Shaping a nanobody against a Corynebacterium bovis protein

The target was a type VII secretion-associated protein from Corynebacterium bovis, possibly a single domain of it.

Target sequence: MTVPGWRLTDVAGRRETWVSDDPGMRVIIAATNVPVRSQDALDTAVLDALAAASDLTVTGTGPVRYEERFPGSLTAWTVRFIDGAQVSVGCQYREATEERRRACEAVTWTVVKR

Starting nanobody: QVQLVESGGGLVQTGGSLRLSCAASGRTDSINLMGWFRQAPGKEREFVSSIYVKDGRTFYANSVKGRFTISRDNAKNTVYLQMNSLKAEDTAVYYCAASEDDEWVFFLMGYSDYWGQGTQVTVSS

The two are predicted to dock like this:
């Protein structure tokens, strides 16, 4: 993937970790091919899967967004459909400030598949 | 390449307990998620539980929450599934799975890079 303005710091399998000058935030990108043919079909499949596990906060449904909480961090995921793949953009924060959420939104929509 | 070997399956009475183990070997440094799926005869394979390798966050299917506990031994690259209060509906082949992705929704949808061969769990009255 390409994330303009961010620096790739780790690759583990299909997972990429990207950082900026803010040490309290990082971006995690994961991609896999999926048998669906549109964002709407992906959203339906992801929402159906999420319904089987109830400990998440769904914050959006087109594209699907959800949040994971862990002690000391929050990860906000956006699940995009890009060129036949599910591309999940996860913004992990020590604290979810307004500035960090704006940076996450900018990254989420500028990620491109190589 | 990663190999997954399950153990601990068997026959148990309703209300009983079993502990499944899954040992991972090979090039495991790229694994971010591990977990368990199950498949009953005539049914699709379904998600049971998962754990993030690095930070230990856990997730459960609604049907097993409160009865099953997933854990990981960091030193042994091994995950466990403690299954308590077993019911007839828990009868299935249980599969260990491991993924190089850290987005667990892929895993929940059944997309995993590595699978074990499965271990049978049978719960009888």
């Amino acid at each position: 993937m390409t994330v303009p303005g961010w620096r790739l710091t780790d690759v583990a399998g299909r997972r990429e970790t990207w950082v900026s000058d803010d040490p309290g935030m990082r971006v995690i990108i994961a991609a896999t091919n999926v048998p669906v043919r549109s964002q709407d079909a992906l959203d339906t499949a992801v929402l159906d899967a999420l319904a089987a596990a109830s400990d998440l906060t769904v914050t959006g449904t087109g594209p699907v967004r959800y949040e994971e909480r862990f002690p000391g961090s929050l990860t906000a995921w956006t699940v995009r459909f890009i060129d036949g793949a599910q591309v999940s953009v996860g913004c992990q924060y020590r604290e979810a400030t307004e500035e960090r959420r704006r940076a996450c939104e900018a990254v989420t929509w500028t990620v491109v598949k190589r | 390449q990663v190999q997954l070997v399950e153990s601990g399956g068997g026959l148990v009475q309703t209300g009983g307990s079993l502990r499944l183990s899954c040992a991972a070997s090979g090039r495991t440094d790229s694994i971010n998620l591990m977990g368990w799926f199950r498949q009953a005869p005539g049914k699709e394979r379904e998600f049971v539980s998962s754990i993030y390798v690095k930070d230990g966050r856990t997730f459960y299917a609604n049907s097993v929450k409160g009865r099953f506990t997933i854990s990981r031994d960091n030193a042994k690259n091994t995950v466990y599934l403690q299954m308590n209060s077993l019911k007839a509906e828990d009868t299935a082949v249980y599969y260990c799975a491991a993924s190089e992705d850290d987005e667990w929704v892929f895993f929940l949808m059944g997309y995993s890079d590595y699978w074990g061969q499965g271990t049978q769990v049978t719960v009888s009255s």

With each chain numbered sequentially, the target's site comprised a nonpolar helical face (V46, A49, L50, A53), strands bearing A30, T32, Y66, E68, Q86 and S88, and a basic patch at R14 and R15. The nanobody engaged it mainly through CDR3, supported by CDR2 and the framework.

All structures and binding effects here were predicted by a model, not observed in experiments. Each mutant was compared with the template, the best design up to that point.

In CDR3, L108N replaced a leucine resting against target A49 and L50. The mutation was expected to reduce affinity. No reliable pose emerged, but a polar amide probably suited this nonpolar helix poorly.

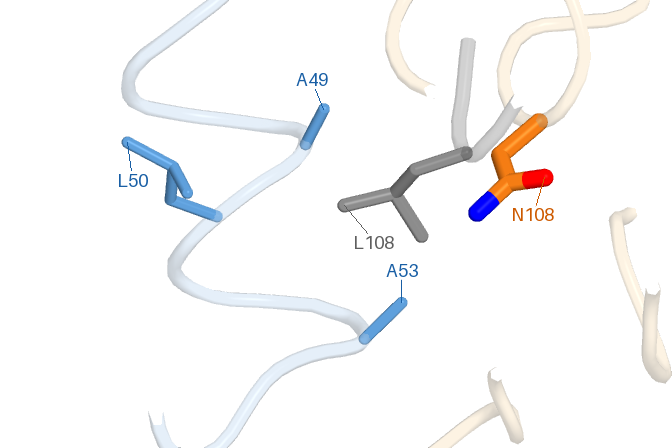
L108N near target A49, L50 and A53, with the old side chain gray, the new one orange and target residues blue. In every panel, a dashed line is a polar contact in that particular model; the discussion ignores those that don't recur across predictions.

E103S shortened a CDR3 glutamate that hydrogen-bonded to target Y66 and lay against Y66 and W77. This mutant scored above the template and replaced it. Serine hydrogen-bonded to target S88, and binder F106 reached target V34, although binder D101 lost its salt bridge to R14. A small, neutral hydroxyl may have fitted these strands more easily than a carboxylate.

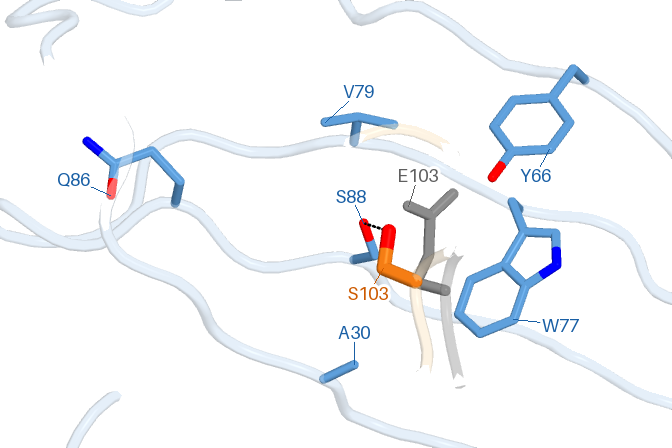
E103S with target Y66, W77 and S88.

D101E lengthened a CDR3 aspartate that touched target T32. It was expected to hurt. The binding mode was uncertain, but since the charge was unchanged, the extra length was the likely problem.

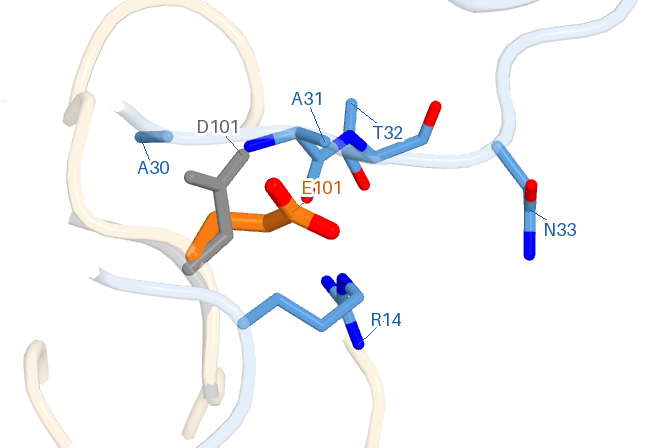
D101E laid onto the earlier design's pose, near target R14, A30 and T32.

R57Y and V105P came together. In CDR2, R57 formed a salt bridge with target E68, touched F70 and hydrogen-bonded to T75, while V105 in CDR3 nestled against target V46, L50 and Y66. The pair scored far below the template and could not be placed with confidence. Losing the charge pair or constraining the loop with proline could each have contributed.

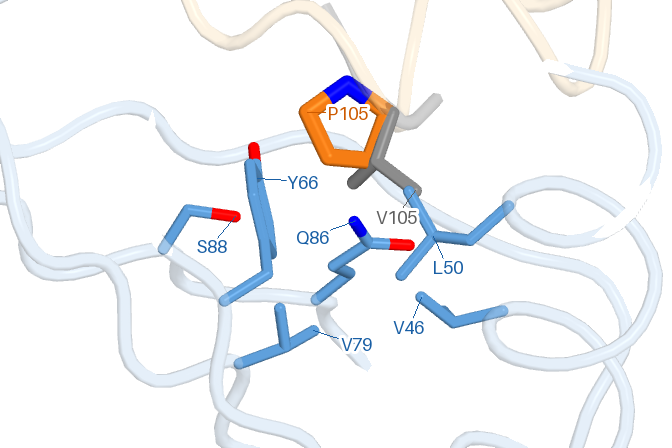
V105P with target V46, L50 and Y66.

F59W enlarged a CDR2 ring lying against target E68. The model expected it to reduce affinity and gave no dependable pose. The indole may have been too bulky there.

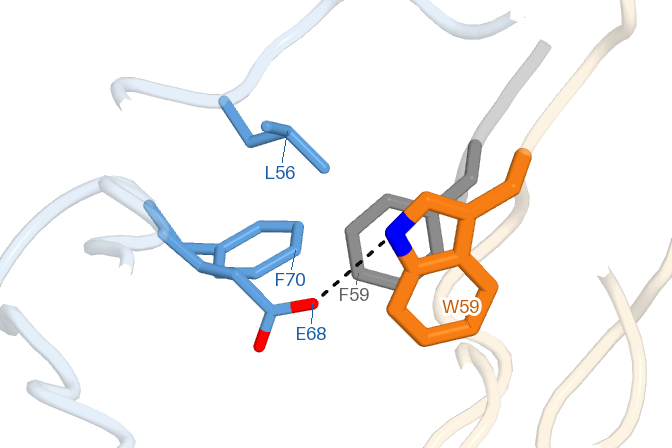
F59W with target L56, E68 and F70.

Another mutant combined R57Y with D101E, altering the binder's contacts with target E68, F70 and T75, and with T32, respectively. It scored below the template, again without a trustworthy pose. Because D101E alone had also scored lower, the effect of R57Y remained unclear.

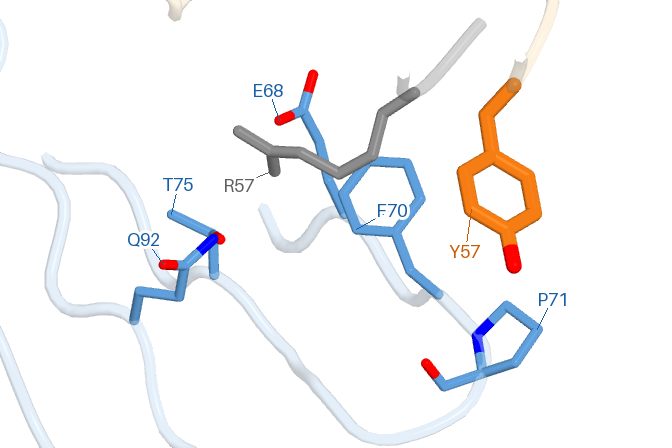
R57Y with target E68, F70 and T75.

W104L and G110K changed CDR3 together. W104 touched target A53 and L56 and hydrogen-bonded to E68, whereas G110 had no lasting contact. The pair was expected to enhance affinity greatly, and this mutant became the template. L104 kept the L56 contact, and K110 had no stable partner. Binder F47 gained contact with target A52, F59 with target L56, and Y60 formed a backbone hydrogen bond with target S54, while binder N62 lost its bond to the A52 backbone. The smaller leucine may have let the framework settle closer, but neither mutation was tested alone.

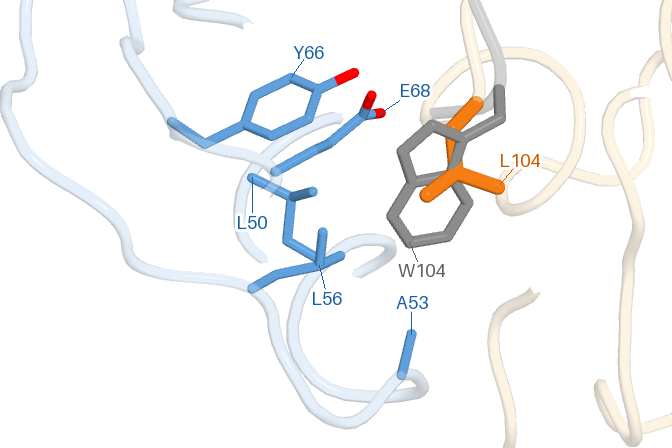
W104L with target A53, L56 and E68.

S103H put a ring in place of the serine, which now hydrogen-bonded to target Q86 and S88. The change was expected to hurt. Histidine touched target A30, Y66, W77 and S88 and hydrogen-bonded to Y66 and S88, but binder F59 lost target E68 and binder D102 lost I28. Like the original glutamate, a larger residue here perhaps made its own contacts at its neighbors' expense.

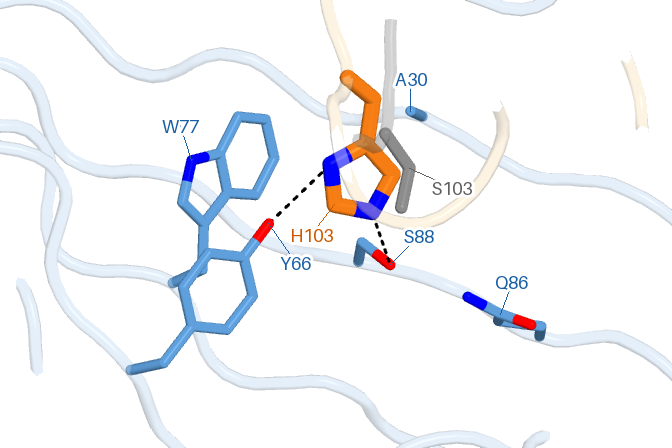
S103H with target A30, Y66, W77 and S88.

S99D added a negative charge to CDR3, where serine only grazed target R14. It scored about level with the template, which was retained. Aspartate formed a salt bridge with R14, and other contacts with the basic patch appeared. However, binder S103 lost its bond to target S88, V105 lost L50 and D102 lost I28, so gains and losses plausibly cancelled.

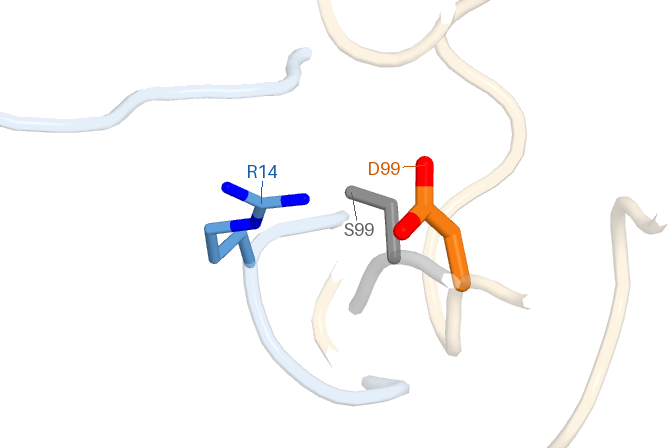
S99D with target R14.

In CDR1, N32I replaced an asparagine that hydrogen-bonded to the backbone of target A12 and leaned on R15. A reduction in affinity was expected. Isoleucine still touched R15 but could not make the hydrogen bond, which probably explained the cost.

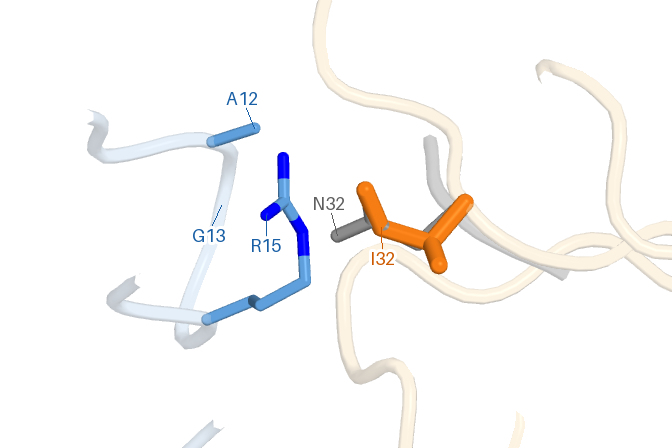
N32I with target A12, G13 and R15.

L108A trimmed the leucine that by now covered target A49, L50 and A53. The mutant scored far below the template. Alanine merely brushed A49, and binder F47 lost target A53. Together with L108N, this suggested that the helix needed both bulk and nonpolar character.

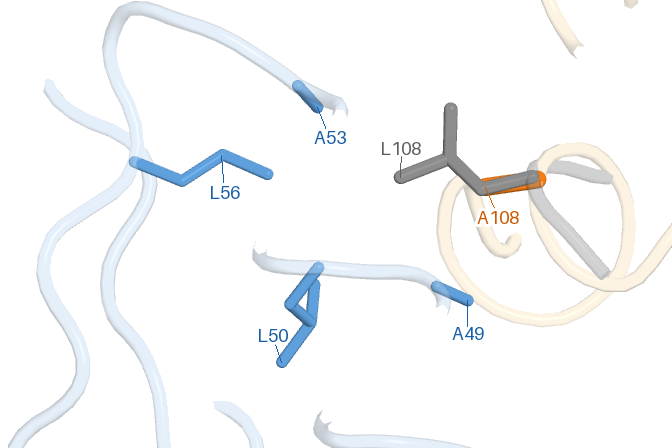
L108A with target A49, L50 and A53.

D101P removed an aspartate that, in this template, formed a salt bridge with target R14 and touched A30. It was expected to hurt. Proline hardly reached either residue, so the missing charge and the stiffer backbone were both possible causes.

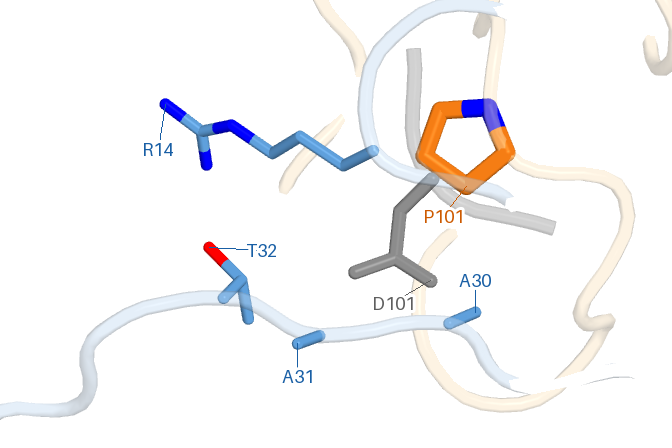
D101P with target R14, A30 and T32.

V105Y introduced an aromatic ring where valine met target V46, L50 and Y66. It was expected to reduce affinity sharply. No convincing pose was found, and the space between helix and strand was probably too tight for tyrosine.

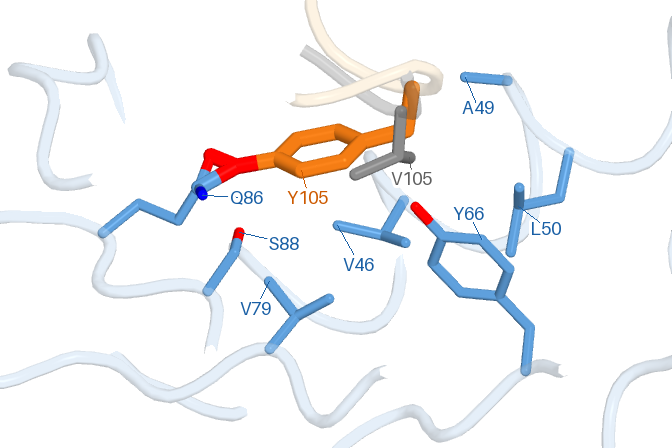
V105Y with target V46, L50 and Y66.

F106I exchanged a CDR3 ring touching target T32, V34 and Q86 for a branched side chain. This scored far above the template and was carried forward. Isoleucine kept T32 and Q86 but gave up V34, and binder D101 gained a hydrogen bond to T32. The compact side chain may have let the loop sit better on the strand, though the contacts hardly explained so large a gain.

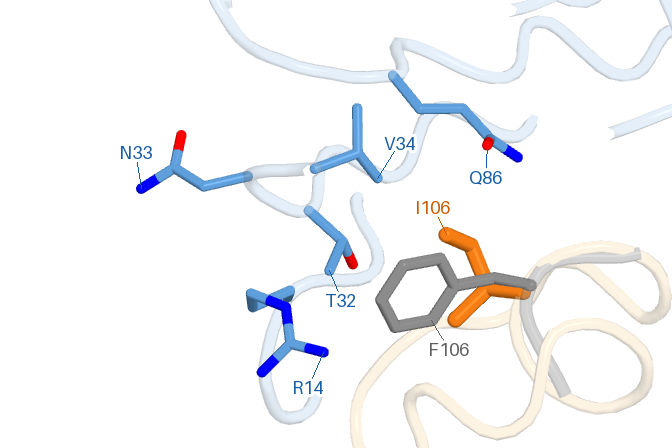
F106I with target T32, V34 and Q86.

D101E was then made in this template, where the aspartate hydrogen-bonded to target T32. It was expected to hurt badly. Yet glutamate kept a bond to T32, bonded to the target backbone at A31 and T32, and touched R14 and A30, while binder D102 gained a salt bridge with R15. These contacts did not explain the result, although it agreed with the earlier preference for aspartate.

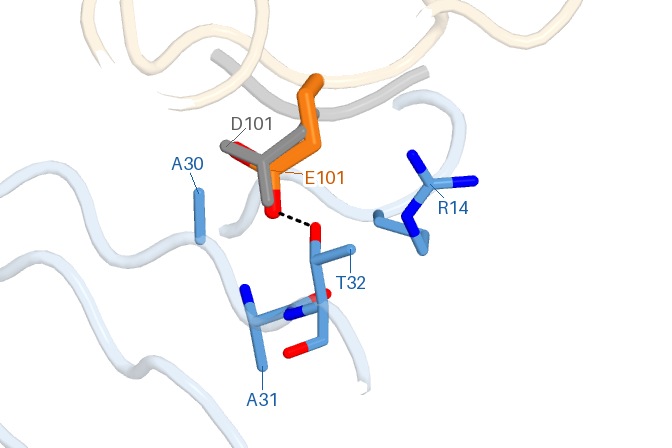
D101E with target R14, A30, A31 and T32.

S30R in CDR1 was paired with M109Y in CDR3. S30 skimmed target A12 and G13, and M109 lay loosely near target L42, A45, V46, A49 and Q86. The mutant scored below the template. Arginine touched G13, and tyrosine met A45 and A49 and hydrogen-bonded to Q86, but binder Y111 lost target V34. Added bulk may have shifted CDR3, although neither mutation could be singled out.

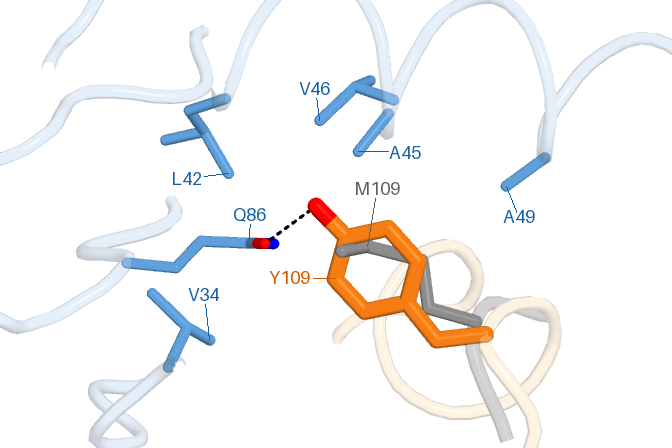
M109Y with target A45, A49 and Q86.

The best design overall carried E103S, W104L, F106I and G110K. It scored far above the starting nanobody, and its interface was predicted with confidence.

Final nanobody: QVQLVESGGGLVQTGGSLRLSCAASGRTDSINLMGWFRQAPGKEREFVSSIYVKDGRTFYANSVKGRFTISRDNAKNTVYLQMNSLKAEDTAVYYCAASEDDSLVIFLMKYSDYWGQGTQVTVSS

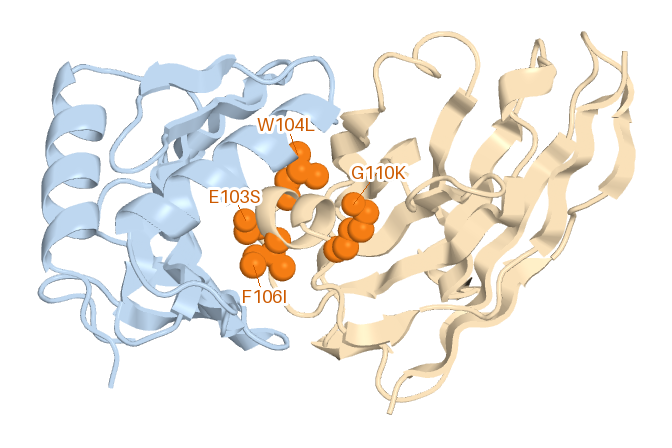
The final complex, with the target pale blue, the binder pale orange and side chains that differ from the start as orange spheres.

Against this target, the predictions favored a CDR3 core of moderately sized aliphatic residues: L108 on target A49, L50 and A53, V105 against V46, L50 and Y66, and I106 on T32 and Q86. L104 on target L56 fitted this pattern, though its gain was shared with G110K. Beside the core, the preferred polar residues were short, with S103 bonding to target S88, D101 to T32 and N32 to the A12 backbone. Binder F59 was preferred to tryptophan, and salt bridges from binder R57, K65 and D113 to target E68, D55 and R14 remained in the final model without being tested individually.

The predictions disfavored a small or polar residue at binder position 108, the rings tried at 103, 105 and 106, and glutamate or proline at 101. Side chains that left room for their neighbors tended to fare better than those that simply added contacts.